Client: The target is acyl-coenzyme A thioesterase PaaI: MKKIEIIKEKFREDLFAQKLGVILDELNENTVKMHMKLKSDLNNFYGRPHGGAIYGLADAAFSVLGNNKNNVSVALDCHITYHSSPDPEQILYVDGEIINQTRKIGTYLFTLYTKKKDKKKKVATMMSTLYRTGKPINSNFETQ

The starting minibinder is: GPDLKAMTVKELLRLLVETDARYNAVADADGEESPEAQRLSQLASDITRQTLRQLAATGAPIEAQAYYIAGRANAVRAE

Here is the predicted structure of the unmutated complex.
Amino acid sequence: MKKIEIIKEKFREDLFAQKLGVILDELNENTVKMHMKLKSDLNNFYGRPHGGAIYGLADAAFSVLGNNKNNVSVALDCHITYHSSPDPEQILYVDGEIINQTRKIGTYLFTLYTKKKDKKKKVATMMSTLYRTGKPINSNFETQ
Amino acid sequence: GPDLKAMTVKELLRLLVETDARYNAVADADGEESPEAQRLSQLASDITRQTLRQLAATGAPIEAQAYYIAGRANAVRAE
Repeated sequence: MKKIEIIKEKFREDLFAQKLGVILDELNENTVKMHMKLKSDLNNFYGRPHGGAIYGLADAAFSVLGNNKNNVSVALDCHITYHSSPDPEQILYVDGEIINQTRKIGTYLFTLYTKKKDKKKKVATMMSTLYRTGKPINSNFETQ
Repeated sequence: GPDLKAMTVKELLRLLVETDARYNAVADADGEESPEAQRLSQLASDITRQTLRQLAATGAPIEAQAYYIAGRANAVRAE
């Protein structure tokens, strides 16, 4: 409980997630849910939602789920596969879950999707891995 | 150390579970900064990277790869 509230407070200081318009919907011990509107100022030069914005939502979920013990963590690997291109102005959702987590290594799965009339349409999936340094978070490294 | 490239994914995941258990014992006894704890931490990282590389090479969807990892790791832990 207290650790979840600490993580929620830290997430309010994530300035990049704020710029993207990321909203934290749910946070449990093992899962996270977020969403963002794919505002047109996040489009690439083809007028489609930027793949970097889509990754940014997945990364926001990863940062929240992966930092469950207030330790500085370093991303080892993020592997994203894009399955479909969503439309501008749609709501993009992410569901994240812990796949395997030890003291030093965490592996997580994130599924990004849009909804149309109760049906989910998969946009992207990301598997990510982090390494926990064992160092406490401080003002110079709050986002690591 | 073991030649990770010569191992199957099933063998890698067994080694990962064993390495994590050994890391916990060494870290509790000697501290996370001890040379052996650091070696085991690096080995866990190397095993994880090799596992992900080999699963990606199968061409399976990422979800299938992820759930295979979870299932095998849990099965080893239950032995």

Consultant: All the structures and binding outcomes here are computed, not measured.

Client: The first design has N24→Q and S41→A. In binder helix 1, N24 rests against target R103; in helix 2, S41 touches target K104 and hydrogen-bonds to Y131. Would these replacements help or hurt?

Consultant: Hurt, by prediction, so the start remains the baseline. No reliable bound structure emerges. Alanine lacks serine's hydrogen-bonding hydroxyl and glutamine moves the amide farther out, but their effects can't be separated.

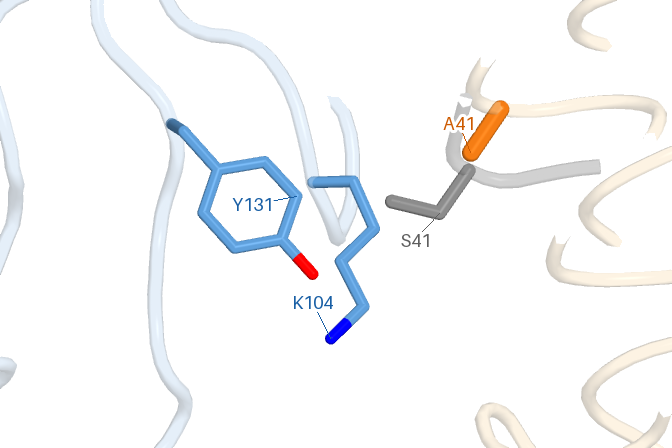
S41→A beside target K104 and Y131, with the old side chain gray, the new one orange and target residues blue. Here and below, any dashes link polar atoms that lie close in one sampled model; the text counts only contacts that most of the models share.

Client: Next come D28→Q and R77→S. Binder D28 forms a salt bridge with target R103, and R77, in helix 3, hydrogen-bonds to target N100. How would you describe the impact?

Consultant: Most likely negative, and the model can't place the binder with confidence. Glutamine has no charge and serine has little reach, so both polar links may be lost.

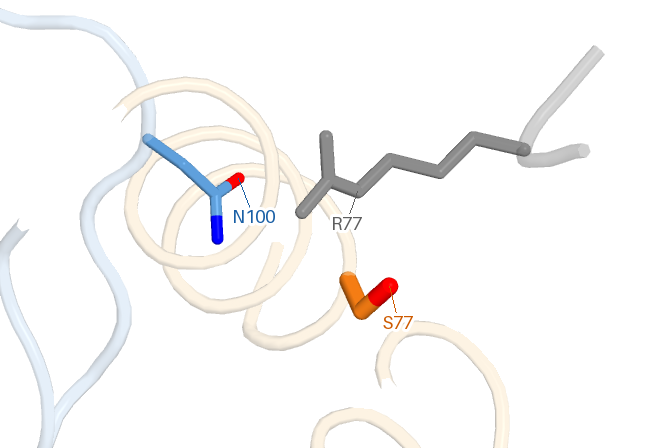
R77→S near target N100, overlaid on the baseline's pose.

Client: Binder A27 grazes target R103, and T48 grazes target I105, T107 and T129. Choose a label for A27→Q with T48→E: beneficial, detrimental or neutral.

Consultant: Detrimental to predicted binding, with no dependable pose. A charge beside the target's hydrophobic I105 could be costly, or either longer side chain could crowd the interface.

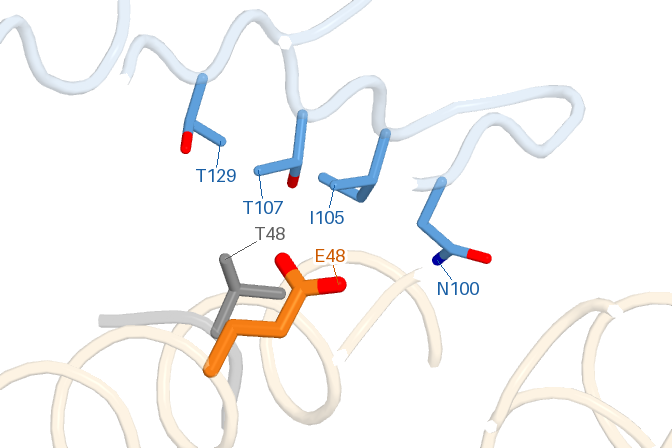
T48→E among target N100, I105, T107 and T129, overlaid on the baseline's pose.

Client: In binder helix 2, R49 brushes target L76 and A56 brushes target H79. If I drop R49→Y with A56→Q from the panel, do I miss a better binder?

Consultant: No, predicted binding declines. The binder's placement becomes uncertain, and those faint original contacts don't explain why.

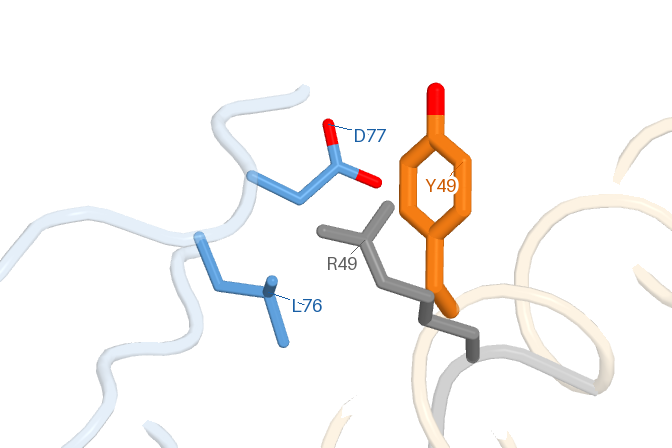
R49→Y beside target L76 and D77.

Client: Another design pairs S41→E with R77→S, replacing the binder's hydrogen-bond partners for target Y131 and N100. How does it compare with the baseline?

Consultant: It is expected to bind more weakly, and yields no trustworthy complex. Both designs containing R77→S lose ground, which hints that the arginine matters, though glutamate may also fit poorly at 41.

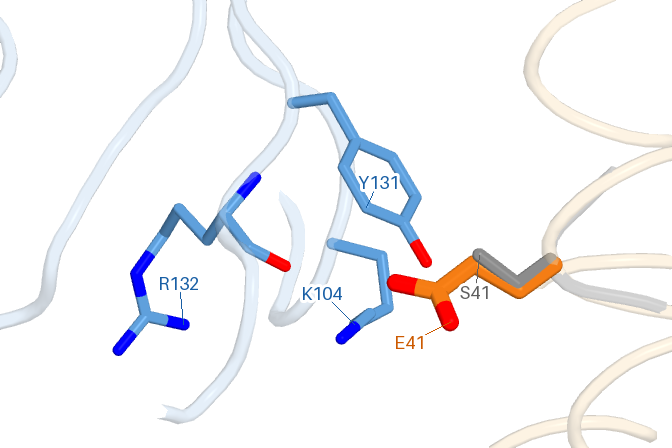
S41→E near target K104, Y131 and R132, overlaid on the baseline's pose.

Client: A70, in binder helix 3, lies against I99 on a target strand. Would A70→Q help or hurt?

Consultant: Help, by a large predicted margin, and this becomes the baseline. Q70 still meets I99. Elsewhere, binder N24 gains a hydrogen bond to target R103, while binder L52 and I62 reach target D77 and I80, respectively. The longer side chain may seat the whole binder better against the strands.

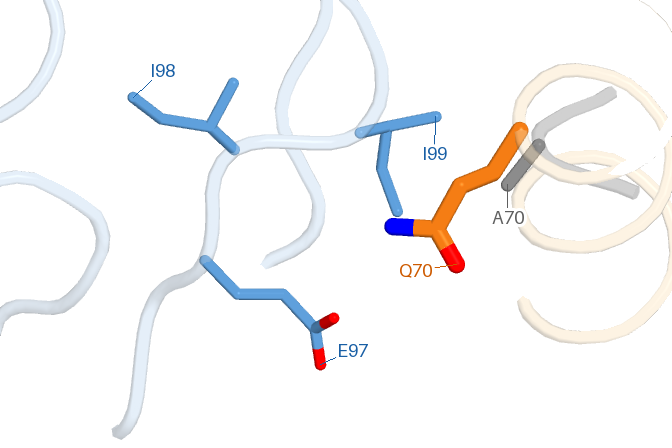
A70→Q beside target E97, I98 and I99.

Client: One helical turn along, binder A73 only just reaches target N100. What is the impact of A73→I?

Consultant: Negligible, the prediction says, so it isn't kept. I73 presses against N100, but binder D20 loses a hydrogen bond to the backbone of target R103, and binder E63 leaves target T125. The gain and losses may cancel.

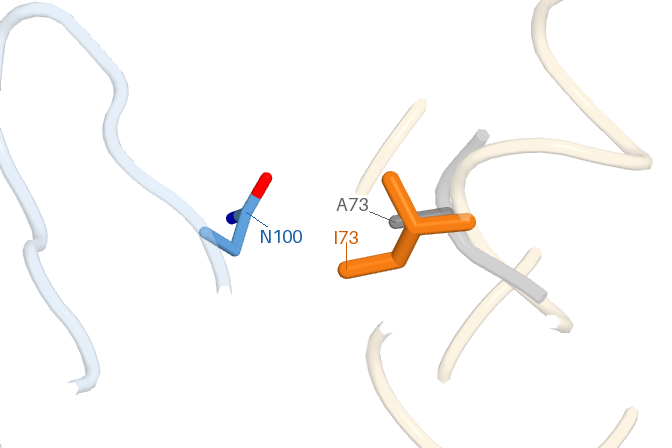
A73→I beside target N100.

Client: Y23, in binder helix 1, leans on the target's loop residues R103 and K104. Is Y23→F beneficial, detrimental or neutral?

Consultant: Neutral in the model, so tyrosine stays. Phenylalanine keeps the same contacts, suggesting that the ring does the work and the hydroxyl adds little.

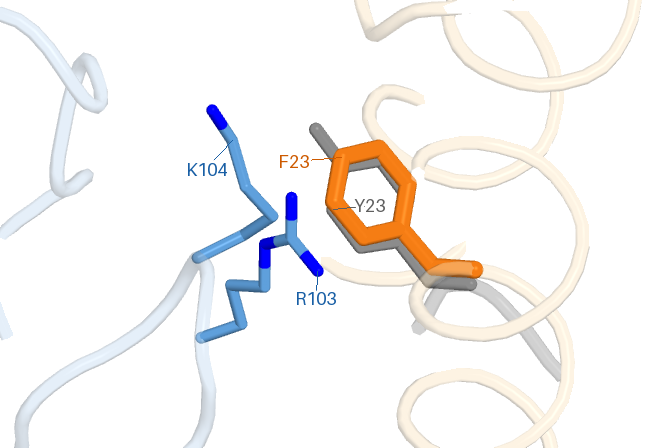
Y23→F against target R103 and K104.

Client: Binder S41 still touches target K104 and hydrogen-bonds to Y131. Would leaving out S41→G mean missing a better binder?

Consultant: No, predicted binding is about the same, and the baseline stands. Glycine hardly reaches either residue. Binder Q70 gains a hydrogen bond to the backbone of target I98, while binder N24 loses its bond to target R103. The serine hydroxyl appears dispensable.

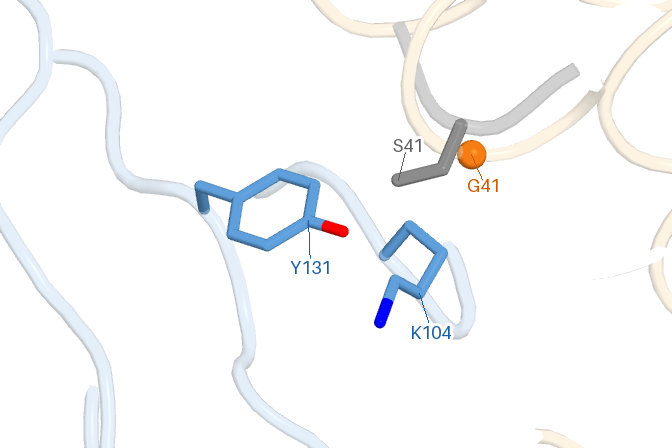
S41→G beside target K104 and Y131.

Client: Now L16→F with S41→A. L16, in binder helix 1, skims target N100, and S41 has those same contacts with target K104 and Y131. How does this design compare?

Consultant: It is predicted to bind more tightly, and both replacements carry forward. F16 settles against target T102 and I105, A41 keeps K104 without the Y131 bond, and binder I62 adds target T125. Target R103 loses a backbone hydrogen bond with binder D20 and a salt bridge with binder E32. Added hydrophobic contact plausibly outweighs the polar losses, though neither replacement can take sole credit.

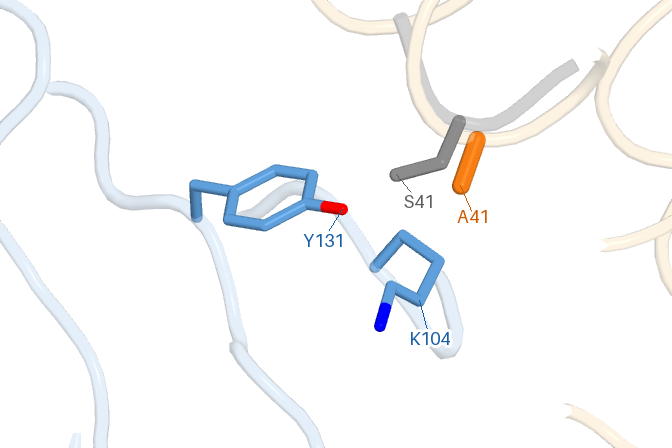
S41→A next to target K104 and Y131.

Client: Binder T48 lightly touches target L76, I105 and T129. Would T48→I help or hurt?

Consultant: Neither, really, by prediction, so threonine stays. I48 fits more closely against I105 and T129, and binder R49 against target L76. The contacts don't explain why that brings no benefit.

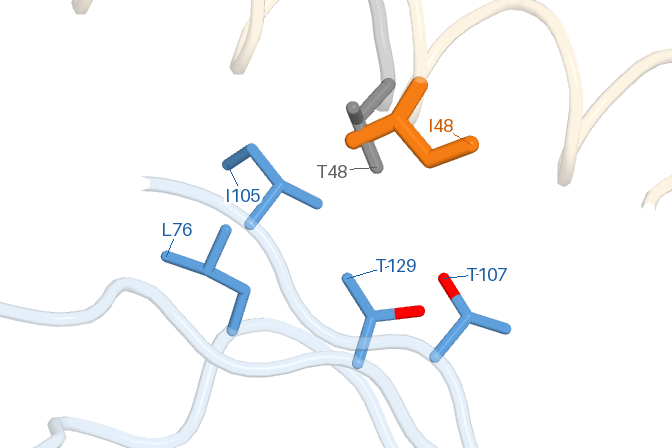
T48→I among target L76, I105, T107 and T129.

Client: Binder Y23 lies along target R103 and K104; E63, in binder helix 3, touches target L109 and forms a salt bridge with K122. What impact do Y23→Q and E63→F have together?

Consultant: Strongly negative in the prediction, with no convincing bound arrangement. The design removes a ring from one patch and a charge from another, and either loss could be responsible.

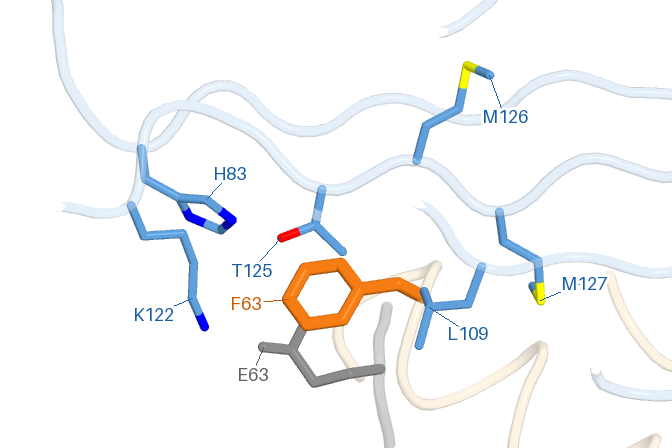
E63→F near target L109, K122 and T125, overlaid on the baseline's pose.

Client: Y23→F returns at that same target loop, now with Q50→E in binder helix 2, where Q50 has no lasting target contact. Which label fits?

Consultant: Neutral, as computed, and neither is kept. F23 retains target R103 and K104. Binder E32 gains salt bridges to both, and binder Q70 hydrogen-bonds to the backbone of target I99, while binder N24 lets go of R103. Again, either ring seems to serve.

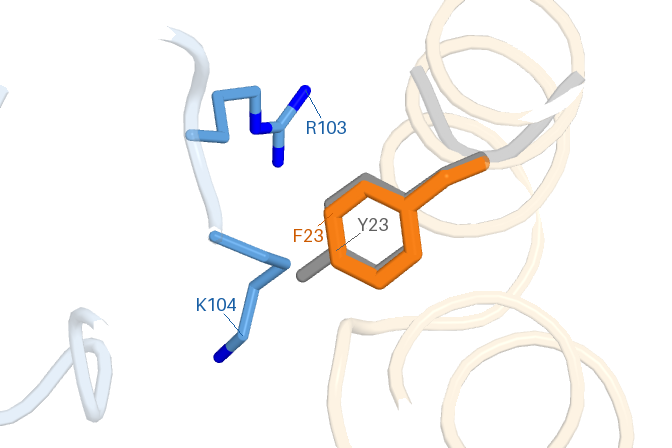
Y23→F beside target R103 and K104.

Client: Binder D20 contacts target T102, and A66, in helix 3, sits against target I99 and L109. If I drop D20→W with A66→Y, do I miss a better binder?

Consultant: No, predicted binding falls sharply and the pose is unresolved. Both replacements add bulk. Tyrosine may not fit where alanine lies close to the strands, but the tryptophan could be just as disruptive.

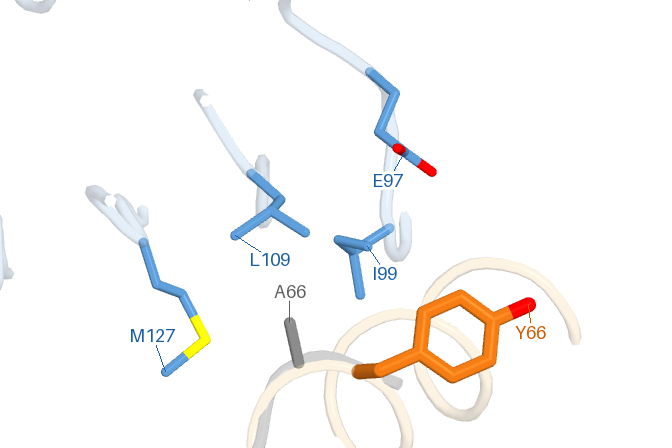
A66→Y near target E97, I99, L109 and M127, overlaid on the baseline's pose.

Client: Binder F16 covers target T102 and I105, while E63 meets target L109 and pairs with K122. How does F16→L with E63→D compare with the baseline?

Consultant: It is expected to bind far more weakly, without a reliable pose. Leucine gives up the ring, and aspartate, though still negative, may be too short to pair well with K122. Earlier baselines tolerate L16, which casts suspicion on E63→D without isolating it.

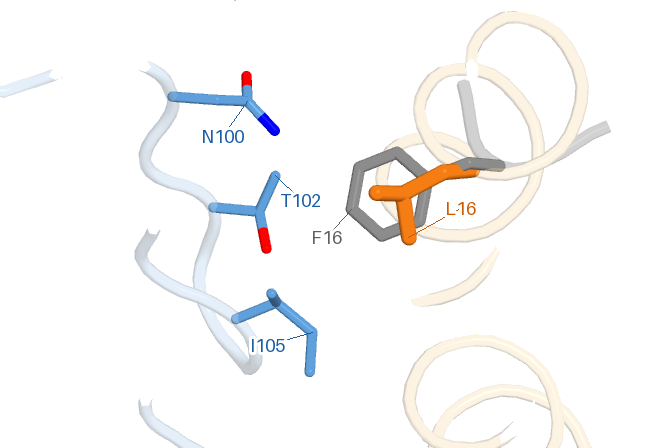
F16→L near target N100, T102 and I105, overlaid on the baseline's pose.

Client: Binder D28 has its salt bridge to target R103, and I62, in helix 3, nestles among target H79, I80, T81, T125 and M127. Would D28→E with I62→A help or hurt?

Consultant: Hurt badly, the model predicts, leaving the placement in doubt. Alanine probably can't fill the space that isoleucine occupies across the strands, although lengthening the acid at 28 may contribute too.

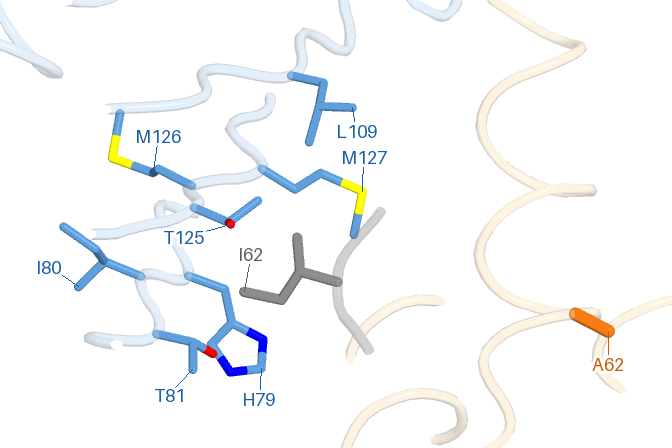
I62→A among target H79, I80, T81, T125 and M127, overlaid on the baseline's pose.

Client: S45, in binder helix 2, rests on target Y131, and binder A73 still just reaches target N100. How would you describe the impact of S45→V with A73→I?

Consultant: Positive, by prediction, and both are kept. V45 contacts target L76 as well as Y131, and I73 meets N100. Binder A44 picks up target I105, and binder E32 forms salt bridges with target R103 and K104, while binder N24 and L52 part from target R103 and D77, respectively. Valine plausibly suits its hydrophobic neighbors better than serine does. A73→I alone is neutral on an earlier baseline, which points toward valine, but the pair may act together.

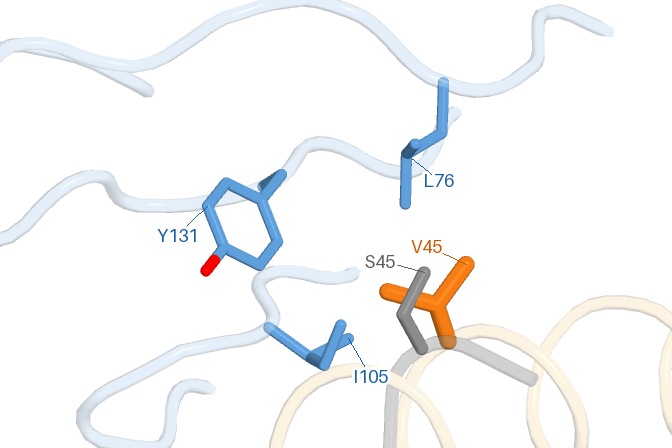
S45→V among target L76, I105 and Y131.

Client: Which design is best overall?

Consultant: That one, carrying L16→F, S41→A, S45→V, A70→Q and A73→I. It is predicted to bind far better than the start, and its modelled interface is confident. Its sequence is: GPDLKAMTVKELLRLFVETDARYNAVADADGEESPEAQRLAQLAVDITRQTLRQLAATGAPIEAQAYYIQGRINAVRAE

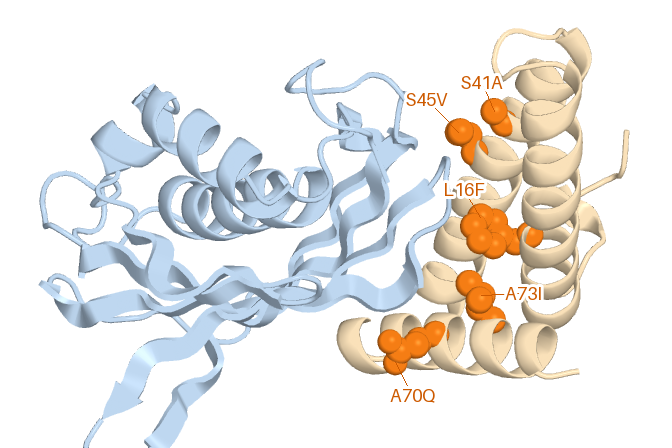
The final complex, with the target pale blue, the binder pale orange and side chains that differ from the start as orange spheres.

Client: So what does this target want from a binder?

Consultant: The predictions favor hydrophobic packing across its strands, supported by polar links. In binder helix 3, that means branched I62 over target H79 and M127, with small A66, aromatic Y67 and aliphatic I69 around target I99. Glutamine at 70 gives the one large gain traceable to a single replacement, and in the final complex it hydrogen-bonds to the I99 backbone.

On the other helices, the predictions favor phenylalanine at 16 against target T102 and I105, and valine at 45 against target L76 and Y131, though each arrives with a second replacement. Binder position 23 accepts tyrosine or phenylalanine, and 41 suits a small residue. The target's positive charges are met by acids: binder D28 and E32 at the R103 and K104 loop, and binder E63 at K122. Binder R77 hydrogen-bonds to target N100.

Client: And what should I avoid?

Consultant: The predictions disfavor designs that shrink binder I62, put large rings at 20 and 66, remove the ring at 23, or alter D28, E63 or R77. Those warnings all come from paired replacements, so individual blame is uncertain. Also avoid judging by added contacts alone: isoleucine at 48, or at 73 by itself, packs more closely yet leaves predicted binding about the same.